Antibody Fv variants against a PTS EIIB type-3 domain-containing protein

The site considered here places nonpolar helical side chains close to charged residues and polar loops, so a binder must bury the former while leaving the latter with water or hydrogen-bonding partners. It belongs to a PTS EIIB type-3 domain-containing protein from Bacillota. All structures and binding effects described here are computed, not measured.

Target sequence: MKILLVCYGGLSTSMLVNRMKTAVAESKNLRDKNIVIEAWGKEEYYEKLDDTRIIMLGPQVSMLQEEVKKVALDHGYDVPVVVIDKDHYGAMEAVPVLLAAFDAMKANKEQKGG

Starting Fv: VH: QVQLQESGPGLVKPSETLSLTCTVSGFSLDIITIHWVRQAPGKGLEWLGVISTNGIDLYNTPFTSRLTISVDTSKNQFSLKLSSVTAADTAVYYCARSEKSGLGHWGQGTLVTVSS VL: EIVLTQSPDFQSVTPKEKVTITCRASQSVFTTVHWYQQKPDQSPKLLIKHASTLHSGIPSRFSGSGSGTDFTLTINSLEAEDAATYYCQQASGGMYTFGQGTKLEIK

This is the structural model for those sequences.
Amino acid sequence: MKILLVCYGGLSTSMLVNRMKTAVAESKNLRDKNIVIEAWGKEEYYEKLDDTRIIMLGPQVSMLQEEVKKVALDHGYDVPVVVIDKDHYGAMEAVPVLLAAFDAMKANKEQKGG
Amino acid sequence: QVQLQESGPGLVKPSETLSLTCTVSGFSLDIITIHWVRQAPGKGLEWLGVISTNGIDLYNTPFTSRLTISVDTSKNQFSLKLSSVTAADTAVYYCARSEKSGLGHWGQGTLVTVSS
Amino acid sequence: EIVLTQSPDFQSVTPKEKVTITCRASQSVFTTVHWYQQKPDQSPKLLIKHASTLHSGIPSRFSGSGSGTDFTLTINSLEAEDAATYYCQQASGGMYTFGQGTKLEIK
């Protein structure tokens, strides 16, 4: 399953993604669930949607939320699109970001009878 | 409001496994994250690890091999197991829920003494 | 591993005085330092989050500042009920560390 980040780009995004990957790899519960974390720009993400279960927007691209939801749906992905909290993003706090991702995925599954 | 209460055996023999539970009340349907922190008598706070109801679990490096944190959502309970204990593991053990930032809700703590 | 070193370890203080406690990180933690108060025989209580944001219900005499490696907790007019041990905590990167604590006693 893929957690897809859509961000403006740069060093901060790469560091957050690496910390999220590390948290997943060190988690006894998550390391065997084949969780893939990728970050792509607003010009690229729509080509990277395979196996995506959630899309997370960096705070600098939060205005794209409705557009990204529509684009994902047009490509056959009815998945949550959420904005990463600016304080968690700025401090690169992998655990709160992953928590927000799993919370959104759980809420979406329950709405679909899950 | 979320409330937390630790419970445990009080006394554990050296080399055995320390087992604690944290019972959460005031629980909403939200995913929650519980941290375990301990404090040896007269000493400071020591972070042990964290778990969320959706499966994130991370451990402080010295405890990675001895410590397991788990959750039973059907009972609203989080558990800690620390194997191969010594006198150095004598402490008050707390569970705490993270707010958006920081540990905003703490249990009352439970003393565990490791003694022959 | 990130080490947090608090100063002083202990301070005897008079009510109404201004008290300053420092916390130094061995490497940058941005603004991800939180401060806790622990009174004798009680659980820790969150005071300040993200270096400077006052937690809900905490009196305005408490304040915090800093970023990077150097952080400060200030109590602007000490009250007798502020006799406690104070801890800083870093949360950068998902691994957590506490400072060794600063104990305040009232003269």
């Amino acid at each position: 399953m893929k957690i897809l980040l859509v961000c403006y780009g740069g060093l901060s995004t790469s560091m957050l993604v690496n910390r999220m990957k590390t948290a997943v790899a060190e988690s006894k519960n998550l390391r065997d669930k084949n969780i893939v974390i990728e970050a792509w720009g607003k010009e690229e993400y729509y080509e990277k949607l395979d196996d995506t279960r959630i899309i997370m927007l960096g705070p600098q691209v939060s205005m794209l939320q409705e557009e990204v939801k529509k684009v994902a749906l047009d490509h056959g992905y009815d998945v949550p699109v959420v904005v990463i909290d600016k304080d968690h993003y700025g401090a690169m706090e992998a655990v709160p970001v992953l928590l927000a991702a799993f919370d959104a995925m759980k809420a979406n599954k329950e709405q679909k009878g899950g | 409001q979320v409330q937390l209460q630790e419970s445990g055996p009080g006394l554990v023999k050296p080399s055995e496994t320390l087992s604690l539970t944290c019972t959460v009340s005031g629980f909403s349907l939200d995913i929650i994250t519980i941290h375990w922190v301990r404090q040896a008598p007269g000493k400071g706070l020591e972070w042990l690890g964290v778990i969320s109801t959706n499966g994130i679990d991370l451990y402080n490096t010295p405890f990675t091999s001895r410590l397991t944190i788990s959750v039973d959502t059907s009972k609203n309970q989080f558990s800690l197991k620390l194997s191969s204990v010594t006198a150095a593991d004598t402490a008050v053990y707390y569970c705490a829920r993270s707010e958006k930032s920081g540990l905003g809700h703490w249990g009352q703590g439970t003393l565990v003494t490791v003694s022959s | 591993e990130i080490v947090l070193t608090q100063s002083p370890d202990f301070q005897s203080v008079t009510p109404k005085e201004k008290v300053t406690i420092t916390c130094r990180a061995s490497q940058s933690v941005f603004t991800t330092v939180h401060w806790y108060q622990q009174k004798p025989d009680q659980s820790p209580k969150l005071l300040i989050k993200h270096a400077s944001t006052l937690h809900s219900g905490i009196p305005s005499r408490f304040s915090g500042s800093g970023s990077g490696t150097d952080f400060t907790l200030t109590i602007n007019s000490l009250e007798a009920e502020d006799a406690a041990t104070y801890y800083c905590q870093q949360a950068s990167g998902g691994m957590y560390t506490f400072g060794q604590g600063t104990k305040l006693e009232i003269k």

Numbering is sequential along each chain and follows no antibody scheme. Binder residues carry the prefix VH or VL, and unprefixed residues are the target's. Each design is made from and compared with the working design, the best so far, which is initially the starting Fv.

(1) VH I56F probably leaves predicted binding about as tight as before. In CDR-H2, the isoleucine lies against a nonpolar patch formed by L30, V95, L98, L99 and F102. Phenylalanine keeps all but F102, while neighboring binder residues gain some contacts and lose others. The exchange appears even, and the mutation is not retained.

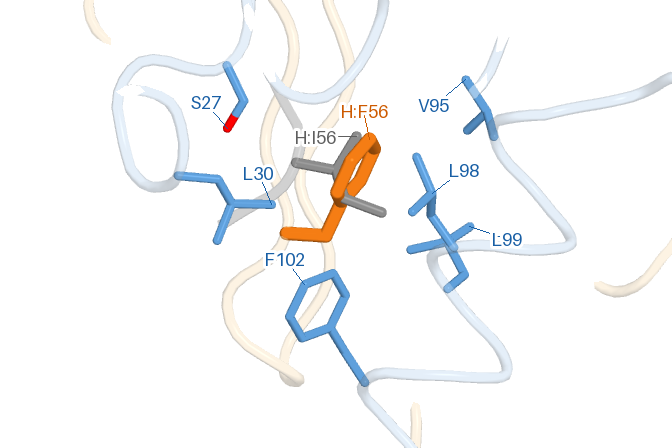
VH I56F near S27, L30, V95, L98, L99 and F102, with the old side chain gray, the new one orange and target residues blue. Throughout, dashed lines are the polar contacts of just the one model drawn; only those that persist from model to model count as bonds in the text.

(2) Scoring VH Y59N + VL T32N suggests poorer predicted binding. In CDR-H2, asparagine gives up the tyrosine's contact with K28. In CDR-L1, asparagine stays against A91 and E93 and adds a hydrogen bond to E93. The lost packing may outweigh that bond, although the mutations are not separated. Neither is kept.

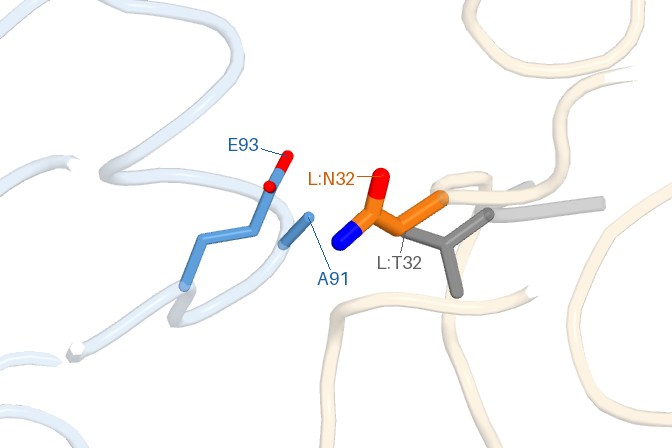
VL T32N beside A91 and E93.

(3) For this binder, VL G94F is predicted to be roughly binding-neutral. The CDR-L3 glycine only grazes V95, whereas phenylalanine reaches the helical residues T22, A23 and E26. The contacts do not explain why this added packing brings no benefit. Glycine stays.

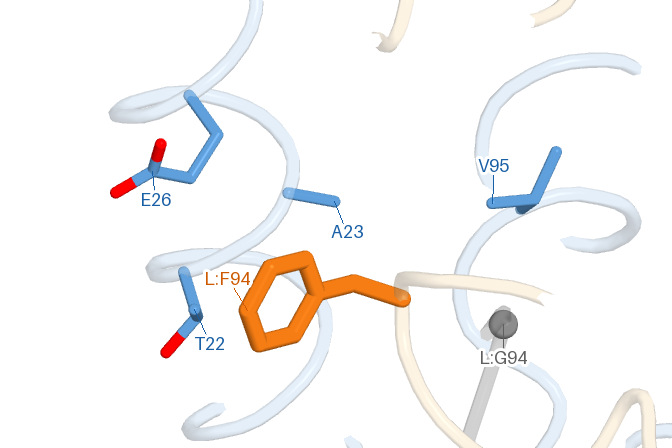
VL G94F with T22, A23, E26 and V95.

(4) The computed binding call for VL T32I is a loss. Threonine touches A91 and E93, but isoleucine touches only A91. A purely hydrocarbon side chain is plausibly a poorer neighbor for the glutamate than one bearing a hydroxyl. The working design is unchanged.

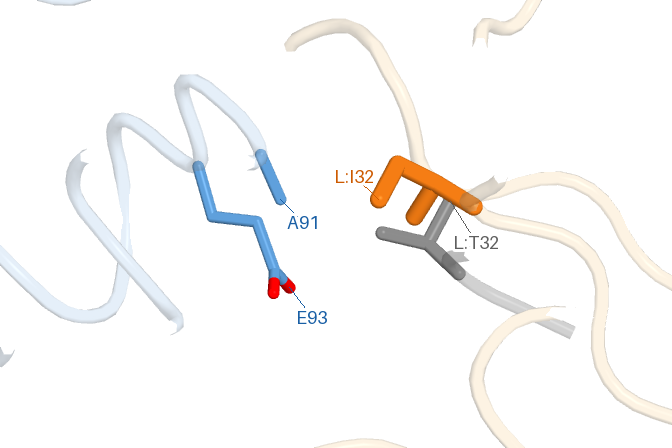
VL T32I beside A91 and E93.

(5) With VH G55Y + VL H50A, binding is expected to decrease relative to the working design. The CDR-H2 tyrosine preserves the glycine's backbone hydrogen bond to N29 and adds packing there, and VH D57 gains a bond to N29. In CDR-L2, alanine loses the histidine's contact with D87 and hydrogen bond to E93. That loss is a likely cause, though not an isolated one. Both mutations are dropped.

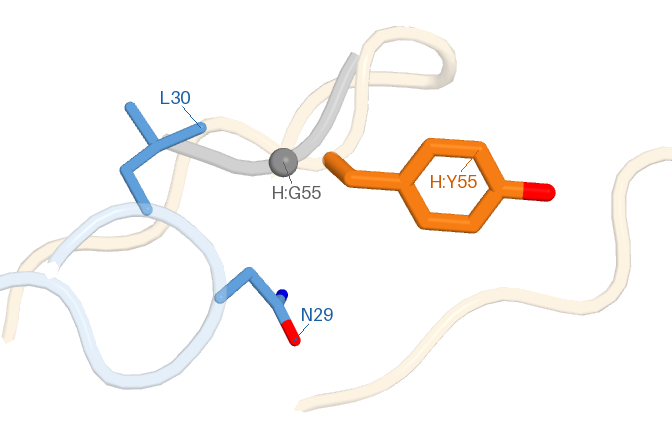
VH G55Y beside N29 and L30.

(6) VH D57G + VL A91K probably leaves binding far weaker, as modelled. The CDR-H2 aspartate hydrogen-bonds to S27 and to the backbone of K28 and N29, while the CDR-L3 alanine lies at the edge of E93. The variant cannot be placed reliably on the target, so its contacts are unknown. Removing the aspartate's network, crowding in a lysine, or both could be responsible. Neither is retained.

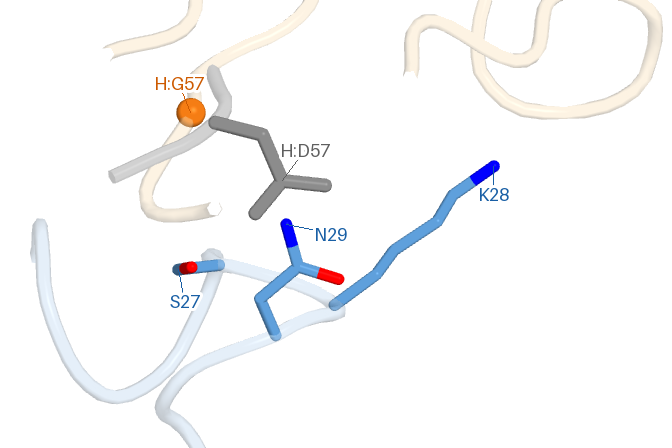
VH D57G, overlaid on the working design's pose, with S27, K28 and N29.

(7) Scoring VH G55Y + VL H50L points to weaker predicted binding. Tyrosine again rests against N29. Leucine preserves the D87 contact but cannot hydrogen-bond to E93, and new packing elsewhere on L99 and M15 does not compensate. This fits a role for the histidine's polar ring, but designs 5 and 7 share VH G55Y, which could itself carry a cost. The pair is set aside.

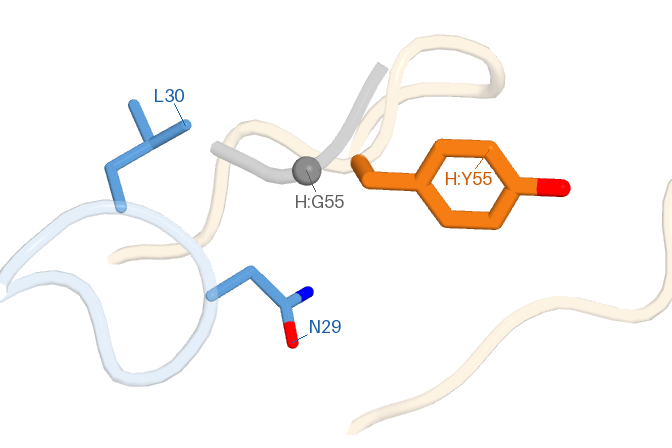
VH G55Y with N29 and L30.

(8) In this Fv, VH I31L + VH L58Y is predicted to hinder binding severely. Beforehand, the CDR-H1 isoleucine contacts L99, D103 and K106, and the CDR-H2 leucine contacts A23 and V95. No dependable binding arrangement emerges for the variant. Tyrosine may be too bulky for the leucine's space, although the altered branching in CDR-H1 may also matter. The working design stands.

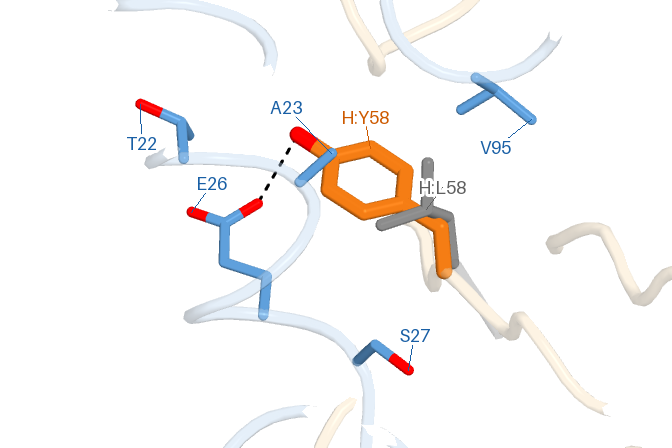
VH L58Y among T22, A23, E26, S27 and V95.

(9) The computed call for VH I56Q is a large loss of binding. Glutamine puts an amide where isoleucine meets the nonpolar patch around L30 and L99, and the variant's position on the target becomes uncertain. The probable penalty is stripping water from a polar group without supplying hydrogen-bond partners. Isoleucine stays.

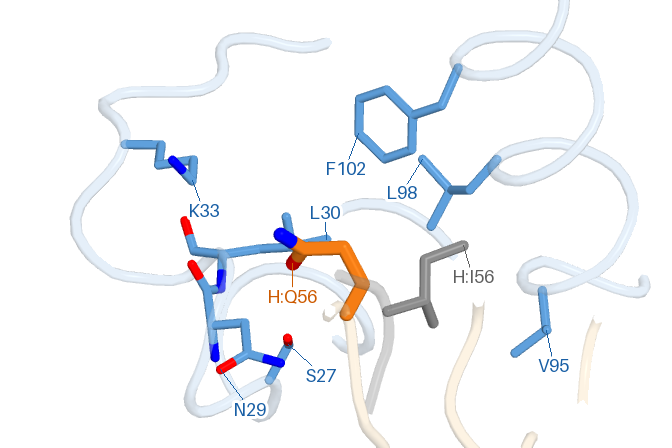
VH I56Q, overlaid on the working design's pose, with S27, N29, L30, K33, V95, L98 and F102.

(10) Once VH Y59F is introduced, binding is expected to fall below that of the working design. Phenylalanine lies against K28 as tyrosine does, and contacts with M15, A91 and E93 appear elsewhere. The result implies that the tyrosine hydroxyl is useful, but the contacts do not show why. The mutation is discarded.

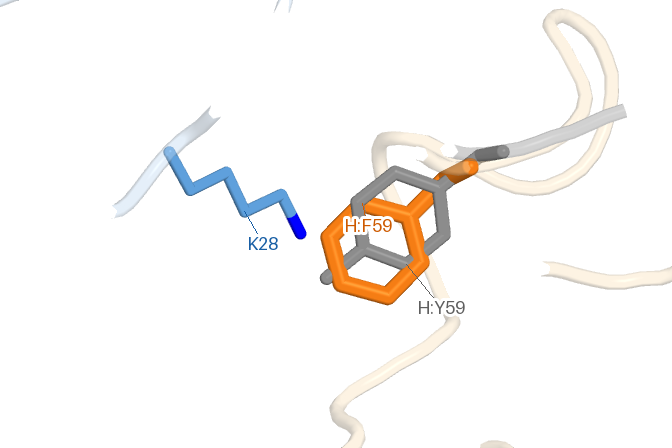
VH Y59F beside K28.

(11) VH G55N probably leaves modelled affinity about where it is. The backbone hydrogen bond to N29 persists, and the new side chain leans on the same residue. Because that bond needs no side chain, asparagine may have little to add. Glycine is kept.

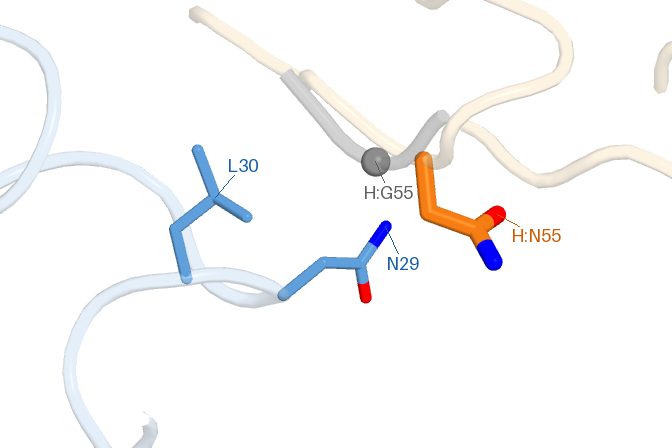
VH G55N beside N29 and L30.

(12) Scoring VH I56V suggests essentially unchanged predicted binding. The shorter valine retains L30, L99 and F102 but no longer reaches V95 or L98. Together with designs 1 and 9, this implies that nonpolar character matters more here than exact size. Valine is not adopted.

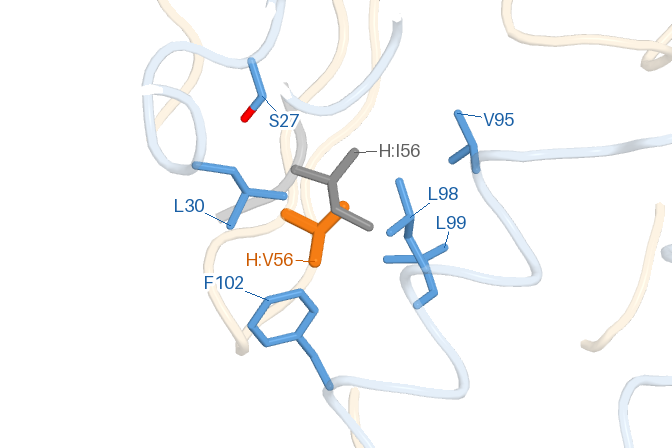
VH I56V with S27, L30, V95, L98, L99 and F102.

(13) For this binder, VH I31S + VH N54H is predicted to help binding. Serine trades the isoleucine's packing against L99, D103 and K106 for a hydrogen bond to D103. In CDR-H2, where asparagine touches only F102, histidine also covers L99, D103 and K106 and hydrogen-bonds to D103. VH K100 in CDR-H3 adds a salt bridge with D87. Polar partners seem to suit D103, though neither mutation can be credited alone. Both enter the working design.

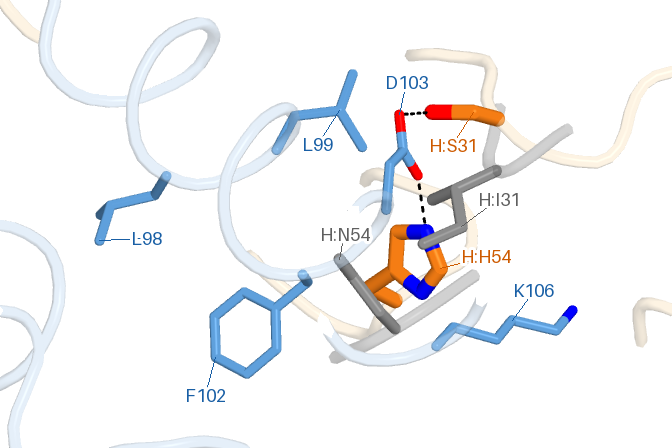
VH I31S + VH N54H with L98, L99, F102, D103 and K106.

(14) The computed binding call for VH H54A + VH L58N is no appreciable change. Of the histidine's contacts, alanine keeps only F102. Asparagine replaces the leucine's packing, now against A23 and E26, with a hydrogen bond to E26. Nearby, VH S52 gains L99 and VH I56 loses V95. The effects may cancel, or each may be small. Neither mutation is carried forward.

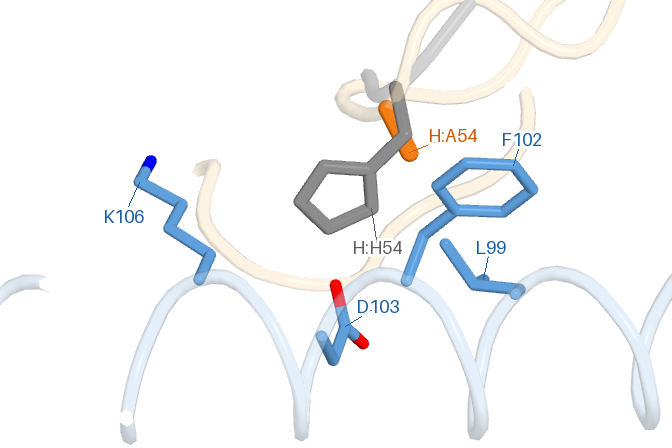
VH H54A with L99, F102, D103 and K106.

(15) With VL G94I in place, binding is expected to increase over the working design. Where glycine merely brushes V95, isoleucine settles against R19, T22 and A23. The backbone of VL S92 gains a hydrogen bond to R19, while the salt bridge from VH K100 to D87 is lost. A branched aliphatic group may fit this helix better than the ring of design 3, although the backgrounds differ. The mutation is retained.

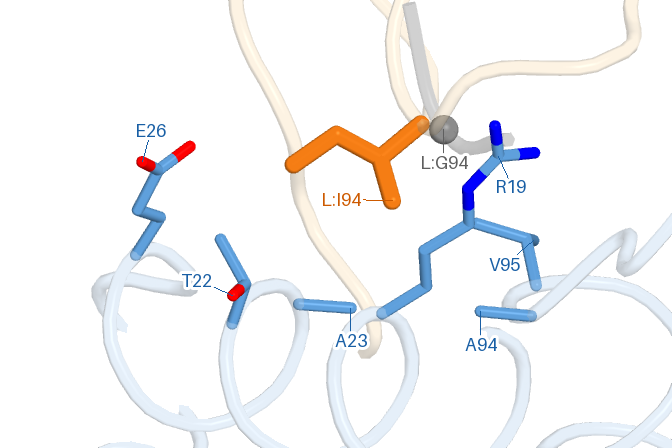
VL G94I with R19, T22, A23, E26, A94 and V95.

(16) VH H54N + VH I56F probably tightens predicted binding. The restored asparagine loses the histidine's packing on L99 and K106, but keeps F102 and the bond to D103, and hydrogen-bonds to the L99 backbone. Phenylalanine covers the isoleucine's patch except F102. Among other shifts, VH T33 meets L99, the VH T53 backbone bonds to K106, and VL T32 leaves A91. Since VH I56F alone is neutral in design 1, the gain may reflect the asparagine, the pairing or the changed background. Both are kept.

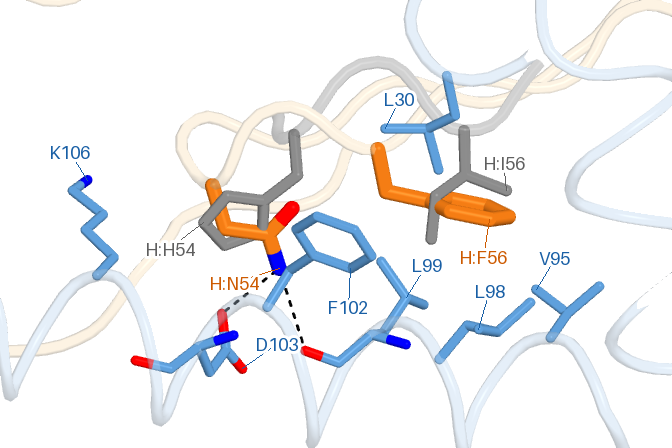
VH H54N + VH I56F with L30, V95, L98, L99, F102, D103 and K106.

(17) Scoring VL T32S suggests better predicted binding. In the working design, threonine now both touches and hydrogen-bonds to E93, and serine does the same. VH S101 gains a hydrogen bond to H88, and VL H50 gains packing against E93. Removing the methyl while keeping the hydroxyl may let neighboring loops sit closer. Serine is adopted.

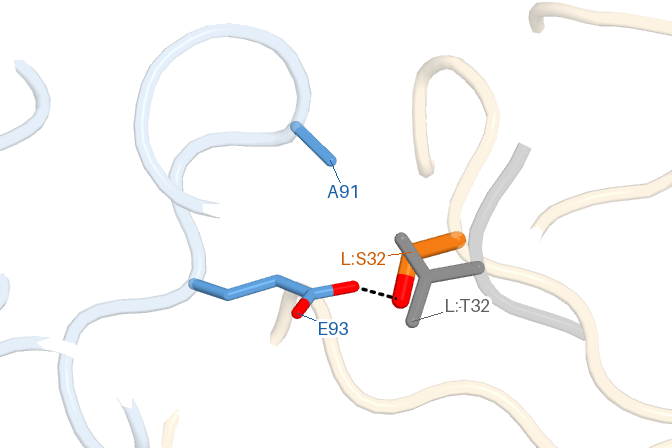
VL T32S beside A91 and E93.

Design 17 is the best overall, differing from the start by VH I31S + VH I56F + VL T32S + VL G94I. It is predicted to bind far better than the starting Fv, and its interface is modelled with confidence.

Final Fv: VH: QVQLQESGPGLVKPSETLSLTCTVSGFSLDSITIHWVRQAPGKGLEWLGVISTNGFDLYNTPFTSRLTISVDTSKNQFSLKLSSVTAADTAVYYCARSEKSGLGHWGQGTLVTVSS VL: EIVLTQSPDFQSVTPKEKVTITCRASQSVFTSVHWYQQKPDQSPKLLIKHASTLHSGIPSRFSGSGSGTDFTLTINSLEAEDAATYYCQQASGIMYTFGQGTKLEIK

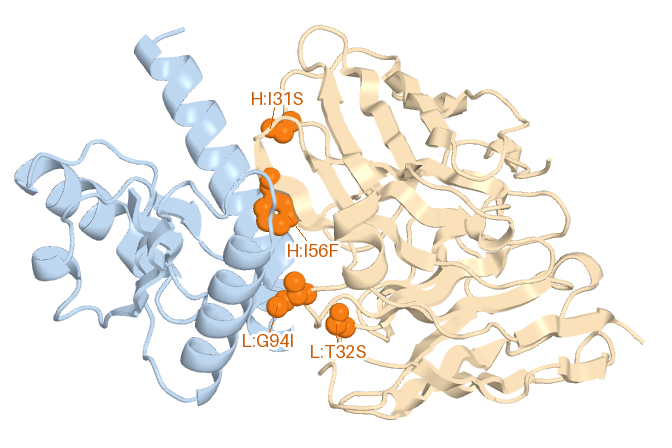
The final complex, with the target pale blue, the binder pale orange and side chains that differ from the start as orange spheres.

The predictions favor an interface built around CDR-H2, with a nonpolar side chain at VH 56 against L30, V95, L98 and L99, aspartate at VH 57 bonding to the S27–N29 loop, and tyrosine at VH 59 against K28. Around this core they favor polar partners for acidic residues: VH S31 and VH N54 for D103, VL S32 and VL H50 for E93, and the unvaried VH K100 for D85. Isoleucine at VL 94 extends the packing to R19, T22 and A23.

They disfavor an amide at VH 56, loss of the hydroxyl at VH 59, and isoleucine at VL 32. On the weaker evidence of paired mutations, they also argue against removing VH D57 or VL H50, placing tyrosine at VH 55 or VH 58, and introducing lysine at VL 91. Added contacts alone do not ensure a predicted gain, and the favored side chains appear to match both the polarity and the available space of the surface they meet.